# Tuning a helical minibinder against yeast PET54

The target was the protein PET54 from Saccharomyces cerevisiae.

Target sequence: MKASSKAIKLVLDHLKSTGRVLGSVESGNSATISEKTASVNKQQQLQEKKPSVLQYRSYNPYLVKEDFLSILPENLYKKRGQFTNELDFQLMKVRDPKYFQFKDQYYLFFNDYNSLTEYIKLTKHSRINKIRVKMTPLAQPLPTLLTKLQRYSKNLYNAFRSSEQYFEGLNEKVDVSGEFTTNQLRSILDSVEEIENKSVLVWNIPTKLRSHDILNYFWFYNIRSSFKIYWDDEMKRNLRFISFENSHDAYRFKRNYHGLLAKELLTLSEKGDAADYSLEMDDSKILIEHLSE

Starting binder sequence: SDEVRYLLERARFLLMYAQWLIRFAEYEADQGDYETAIELFNEALEILEKALDLLDQARKKAEELGDPSLAEKIRDLMKEAREKLEEAEELIQRAEQMLKEK

This is the structural model for those sequences.
Amino acid sequence: MKASSKAIKLVLDHLKSTGRVLGSVESGNSATISEKTASVNKQQQLQEKKPSVLQYRSYNPYLVKEDFLSILPENLYKKRGQFTNELDFQLMKVRDPKYFQFKDQYYLFFNDYNSLTEYIKLTKHSRINKIRVKMTPLAQPLPTLLTKLQRYSKNLYNAFRSSEQYFEGLNEKVDVSGEFTTNQLRSILDSVEEIENKSVLVWNIPTKLRSHDILNYFWFYNIRSSFKIYWDDEMKRNLRFISFENSHDAYRFKRNYHGLLAKELLTLSEKGDAADYSLEMDDSKILIEHLSE
Amino acid sequence: SDEVRYLLERARFLLMYAQWLIRFAEYEADQGDYETAIELFNEALEILEKALDLLDQARKKAEELGDPSLAEKIRDLMKEAREKLEEAEELIQRAEQMLKEK
Repeated sequence: MKASSKAIKLVLDHLKSTGRVLGSVESGNSATISEKTASVNKQQQLQEKKPSVLQYRSYNPYLVKEDFLSILPENLYKKRGQFTNELDFQLMKVRDPKYFQFKDQYYLFFNDYNSLTEYIKLTKHSRINKIRVKMTPLAQPLPTLLTKLQRYSKNLYNAFRSSEQYFEGLNEKVDVSGEFTTNQLRSILDSVEEIENKSVLVWNIPTKLRSHDILNYFWFYNIRSSFKIYWDDEMKRNLRFISFENSHDAYRFKRNYHGLLAKELLTLSEKGDAADYSLEMDDSKILIEHLSE
Repeated sequence: SDEVRYLLERARFLLMYAQWLIRFAEYEADQGDYETAIELFNEALEILEKALDLLDQARKKAEELGDPSLAEKIRDLMKEAREKLEEAEELIQRAEQMLKEK
């Protein structure tokens, strides 16, 4: 499984590097020669400052902060409140910025590098779900990390607001200020967490249901935005982003509809041209991923 | 060309979906729900086979356009996708065996 996930990453990286798929993004990152030179000099001065971030690679998308706290020594775990500030961290599930798909890794953001080092020491012999833990400090310089996170945060924020902003924003250049501080990083993480708590990714909602139909059918859920990020007409598979005005409705939506057969949704819809749709979507399940879970 | 890019973008999307299905199927099998796991693995196989077909079309088109370096990279990707498909087939067999033991 891990080798297959690596292969998918290599294809995605290759497609980005060829420029035919992501050319506008790459040209948007190419500043003038003078801006490039200044940016390179600034990054060289910051390359020796590593962010206080641990990377944990896992194909399991269901890990939560408690999974990473529970592997600390028993005496520290039971007294977590007494040592929380020193060993506390913010957990982030790493996702790609276009389709918001889990990238088989987590980031643990610590307040300082000493805390990061102590966490590694305390957990080096630990296991999560019987798999030996290997926590690796992130090698990327802080400016590079901030740029990637800001790209993700902007795309997510745009998707939270509307399909139009999401699609128009995919090619927009991300403007990260010259201040690369822990406060800036924390602000990005807090903004991401707020939106992810209110958002889901949904596979296989019947393609004939437009955003307006989704809002009308699910009126009980206070949906803020709903649109297809991508769809394949031949395979009749699609990915939809749905955001809610609050996190309770996002969680409740997943609880109530995850695993439901797509054709059952058509029988509940007054718009049903079910014969044509059921021929092309038989046995497809509605599969829901909550972005913060 | 635009055609090769289109085929690769479709294949990329399907590979991402297949990866999600496999991860979820493995979770369901770990919870002991082998019937659901088998259904999800089988859908992942169907999706992987289509992705391989799109990649093969992209490879042929890249060769027609005189880009053998791109065609070779696509061929390497197809090999990795086939290995993943074979692994999923093994996971299905294991899940079916576990289901019979119940």

Every structure here was computed, and every verdict on binding came from a predicted score for the interface, not from a measurement.

## The target-facing side of helix 1

The first candidate was M16F+Y17F+E28L, all on binder helix 1. M16 lay against target Y99 and Q101, Y17 rested on target W203 and R237 while hydrogen bonding to target N204, and E28 had no stable partner.

Predicted affinity stayed about level, so the starting design remained the template, the design on which further replacements were made. In a shifted pose, F16 also reached target D96. F17 kept its neighbors but, lacking the hydroxyl, lost the hydrogen bond, and L28 found no partner. The replacements may have been neutral or may have offset one another.

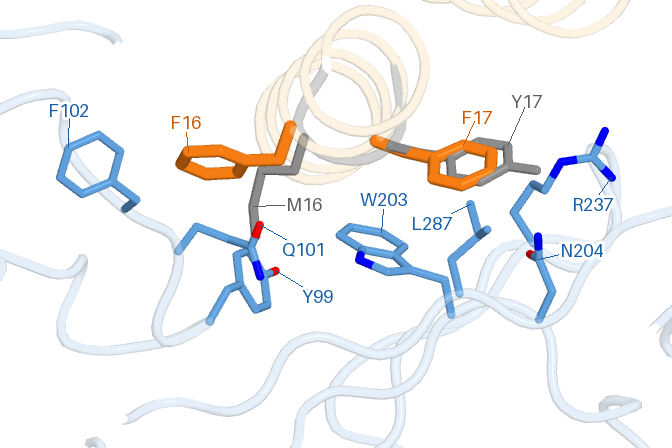
Y17F and M16F near target Y99, Q101, W203 and N204, with the old binder laid onto the new pose, old side chains in gray, new ones in orange and target residues in blue. In every panel, a dashed line is a polar contact in that particular model; some don't hold up in repeat predictions, and the text doesn't count them.

Next came M16F+Y27Q, again replacing the methionine beside target Y99 and Q101, along with a helix 1 tyrosine that leaned on target Y62.

This candidate ranked higher and became the template. The pose moved, F16 added target D96 to its contacts, and Q27 both touched and hydrogen bonded to target Y62. The broad ring at 16 and the flexible amide at 27 could each have helped, but neither was tested alone.

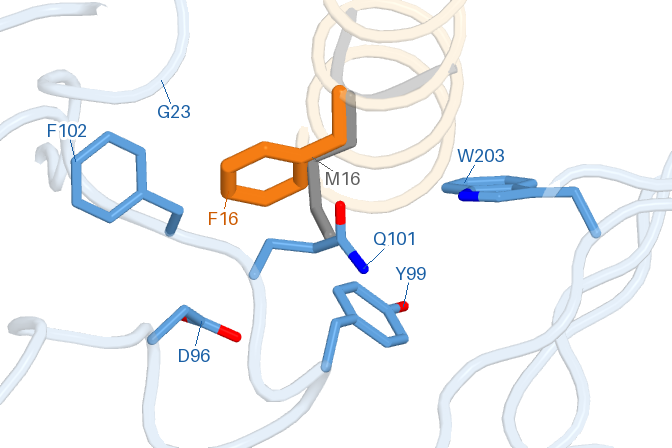
M16F among target D96, Y99 and Q101, with the old binder overlaid on the new pose.

Q27E then put a charge on the side chain bonded to target Y62. The ranking hardly moved, and Q27 stayed. Glutamate kept the hydrogen bond, which suggests that either an amide or a carboxylate could serve as that tyrosine's partner.

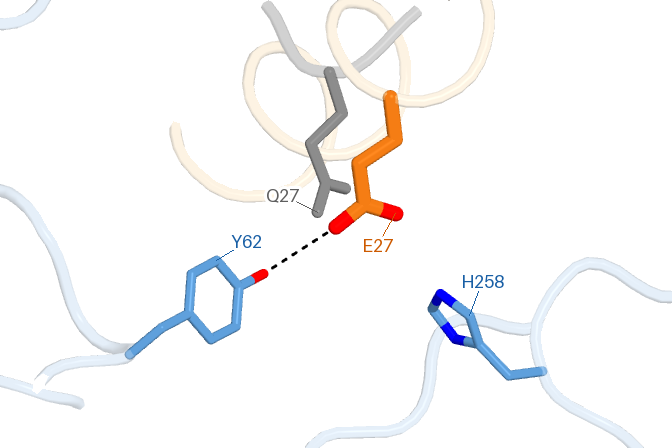
Q27E beside target Y62 and H258.

R10Y replaced a helix 1 arginine that formed salt bridges with target D232 and E234.

Predicted affinity fell sharply, and the template kept R10. The tyrosine lay against target Y230 and D232 and hydrogen bonded to the latter, but both salt bridges were gone. The pose also shifted, separating binder L14 from target M235. A neutral ring was probably a poor substitute for a positive charge beside two carboxylates.

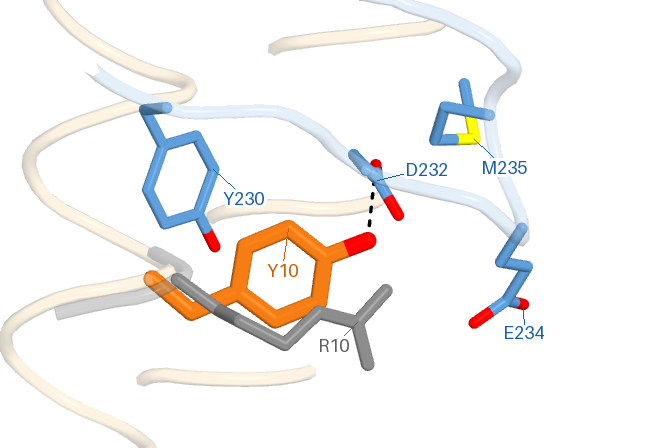
R10Y with target Y230, D232, E234 and M235.

## Helices 2 and 3, and the middle of helix 1

E87F+M98K changed two helix 3 residues that had no lasting contact with PET54. By the score this was roughly a tie, and neither replacement was kept. Although the pose changed, neither new side chain engaged the target, which probably explains the lack of effect.

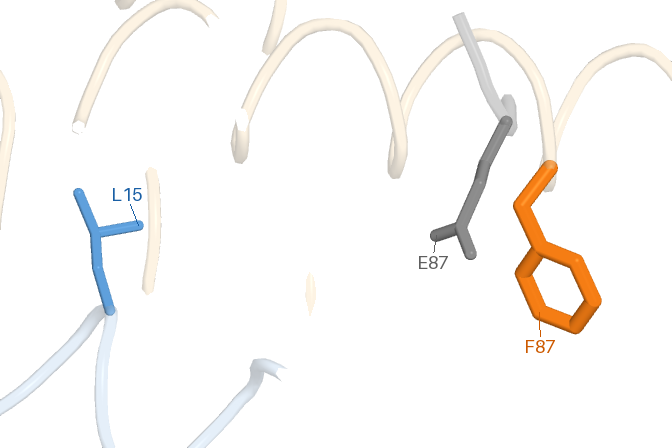
E87F with target L15.

On helix 2, T36E replaced a threonine that only grazed target K285. Predicted affinity was essentially unchanged, so the template stood. E36 did form a salt bridge with that lysine in a shifted pose. Such a pair may gain little overall, because both charges give up some favorable contact with water.

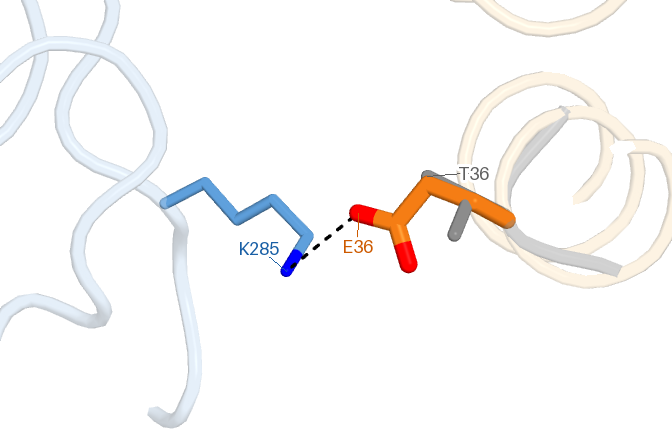
T36E next to target K285, with the old binder superimposed on the new pose.

F16Y+T36E combined the same replacement near target K285 with a hydroxyl on the ring that touched target D96, Y99 and Q101.

The pair was expected to enhance affinity, and both replacements entered the template. Y16 stayed against target Y99 and Q101 but exchanged target D96 for W203, while E36 again paired with the lysine. Since T36E alone had made little difference, F16Y was the likelier cause, though it may have needed E36 alongside it. Tyrosine plausibly suited a patch that mixed aromatic and polar groups.

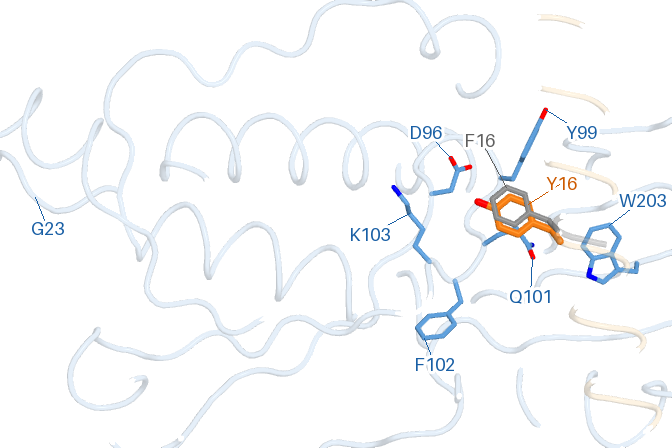
F16Y surrounded by target D96, Y99, Q101, F102 and W203.

R12H+K84R altered a helix 1 arginine that had a salt bridge to target D96, and a helix 3 lysine without a regular partner.

The candidate ranked about even with the template and was set aside. In a new pose, H12 touched target I8 and L12 and hydrogen bonded to target Q101, while R84 bonded to target S4 and the backbone of target M1. Binder E9, however, lost its hold on target K98 and Y99, so the new contacts may merely have made up for the old ones.

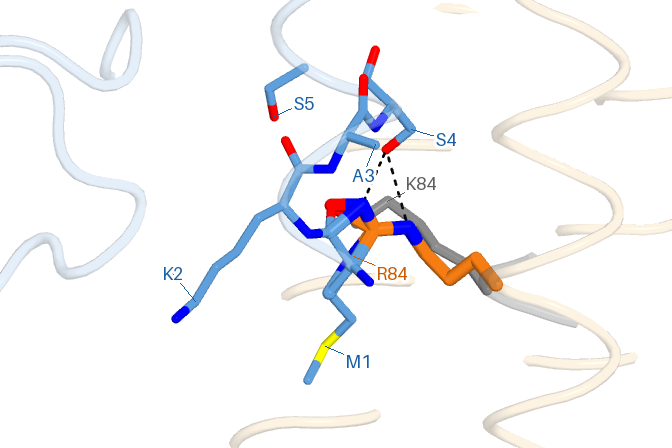
K84R near target M1 through S5, with the old binder laid onto the new pose.

E43Y replaced the helix 2 glutamate that formed a salt bridge with target R237.

It was far inferior by the score, and E43 was retained. Y43 still hydrogen bonded to the arginine but could not balance its charge. As the pose shifted, binder F13 lost contact with that arginine too, and binder K50 lost its salt bridge to target E234. As at binder position 10, a hydrogen bond apparently could not stand in for a well-placed charge pair.

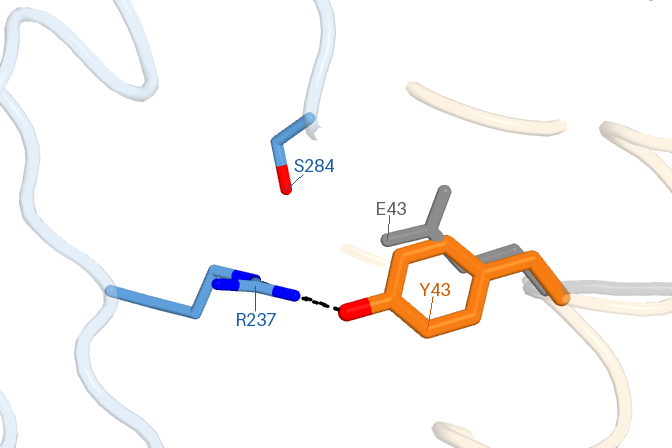
E43Y with target R237 and S284, the old binder overlaid on the new pose.

E87L+L91R involved two helix 3 positions with no consistent target contact. The score gave neither design a clear edge, and the template was unchanged. The pose moved, but both new side chains stayed out of the interface, where their chemistry presumably mattered little.

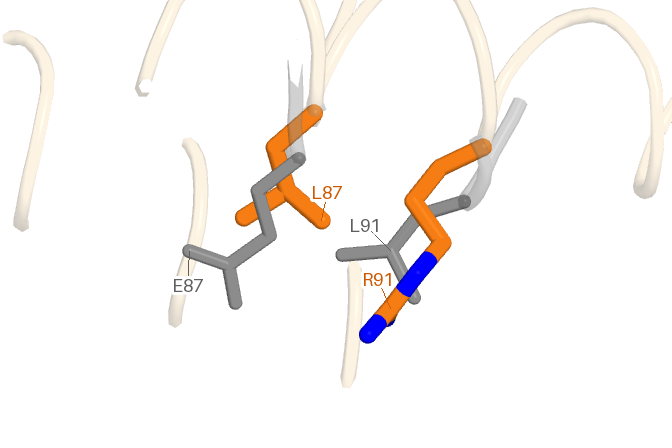
E87L and L91R, with no target residue close enough to be drawn.

## The early turns of helix 1 and the rim of the interface

Y6R replaced a tyrosine near the start of helix 1 that made no persistent contact with PET54.

Predicted affinity rose, and R6 joined the template. The arginine had no steady partner either, so its own contacts did not explain the gain. Farther along the helix, Y16 now lay against target F102 and hydrogen bonded to that residue's backbone and to target E289. An indirect effect on how the helix sat is possible, as is longer-range electrostatics.

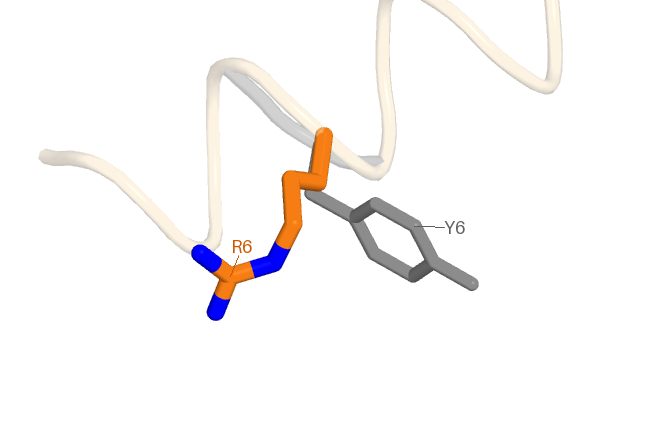
Y6R, with the old binder superimposed on the new pose and no target residue near enough to show.

In R12H+E39R, the outgoing R12 only brushed target Q101 in this template, and E39 on helix 2 had no stable partner.

No real change in affinity was predicted, and the pair was dropped. With the binder repositioned, H12 touched target L22 and hydrogen bonded to target Q101. R39 bonded to the backbone of target D283 but sat near the like charge of target K285. That repulsion, and the lost salt bridge from binder E9 to target K98, may have cancelled any benefit.

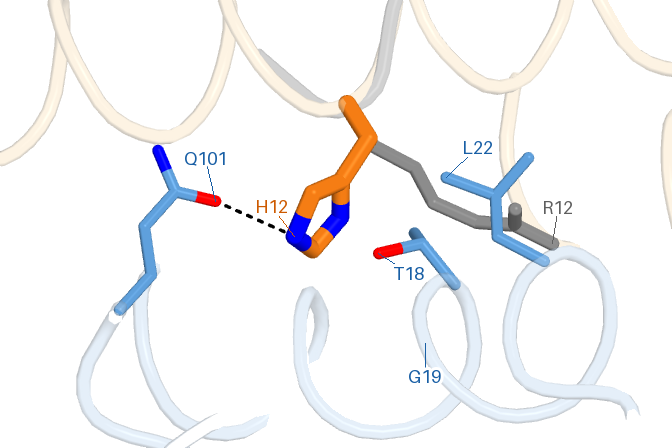
R12H near target L22 and Q101, with the old binder laid onto the new pose.

E39R+K84R+L91R placed three arginines on helices 2 and 3. Of the old residues, K84 had a glancing contact with target Y59, and the others had no regular partner.

This candidate ranked alongside the template and did not replace it. In its shifted pose, R84 rested on target Y59 and formed a salt bridge with target D104, while R39 and R91 stayed unengaged. An extra peripheral salt bridge again seemed to add little.

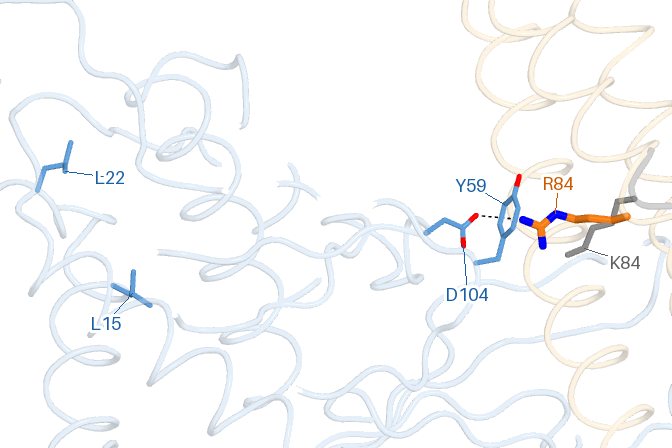
K84R with target L15, L22, Y59 and D104.

## Packing along helices 1 and 2

R12V+Y17L+I47V shortened three side chains. R12 and I47 only skimmed target Q101 and M235, respectively. Y17 lay against target W203 and R237 and hydrogen bonded to target N204 and R237.

Predicted affinity probably fell, and the template was kept. V12 touched target I8, V47 remained marginal, and L17 preserved the packing partners but neither hydrogen bond. The pose shifted, and binder E9 lost target K98 and Y99. Removing the ring at 17 may have mattered, since the earlier candidate with F17 had held level without the hydroxyl, but neither candidate isolated that position.

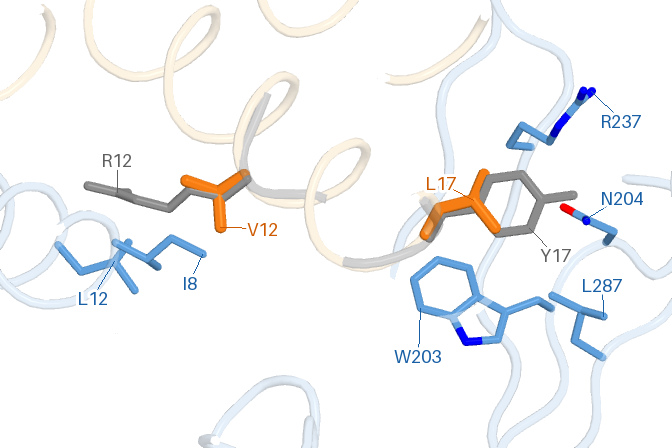
Y17L and R12V with target I8, W203, N204 and R237, the old binder overlaid on the new pose.

## The whole interface

The best design was the template produced by Y6R, carrying Y6R+M16Y+Y27Q+T36E relative to the start. It ranked far higher than the starting design, and its interface was predicted with moderate confidence.

Final binder sequence: SDEVRRLLERARFLLYYAQWLIRFAEQEADQGDYEEAIELFNEALEILEKALDLLDQARKKAEELGDPSLAEKIRDLMKEAREKLEEAEELIQRAEQMLKEK

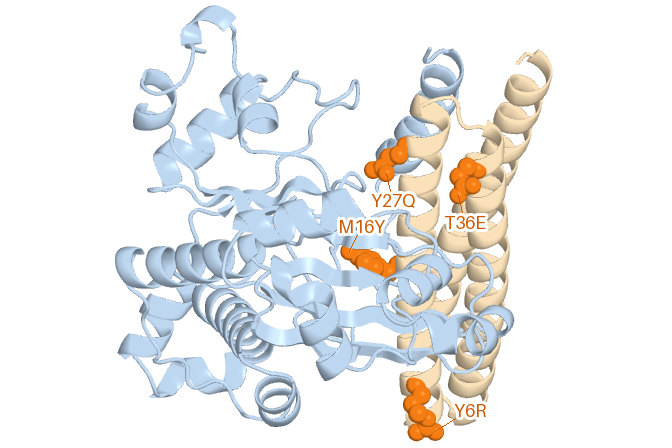
The final complex, with PET54 in pale blue, the binder in pale orange and the side chains that differ from the start as orange spheres.

The predictions favored an aromatic face on binder helix 1. F13, Y16 and Y17 gathered around target W203, W20 met target Y62 and E289, and F24 covered target H258, G259 and L287, although F13, W20 and F24 were never varied. Tyrosine appeared to suit positions 16 and 17 by providing both packing and hydrogen bonds. Glutamine and glutamate scored alike at 27, and arginine was preferred to tyrosine at 6 for no clear structural reason.

Around that face, the models favored complementary charges, above all a positive residue at binder position 10 for target D232 and E234, and a negative one at 43 for target R237. Binder E9, E36 and K50 added salt bridges to target K98, K285 and E234, respectively. The predictions argued most strongly against trading the charge of R10 or E43 for tyrosine, and more tentatively against shrinking positions 12, 17 and 47 together. They gave little reason to alter helix 3 or to add contacts at the rim while giving up existing ones.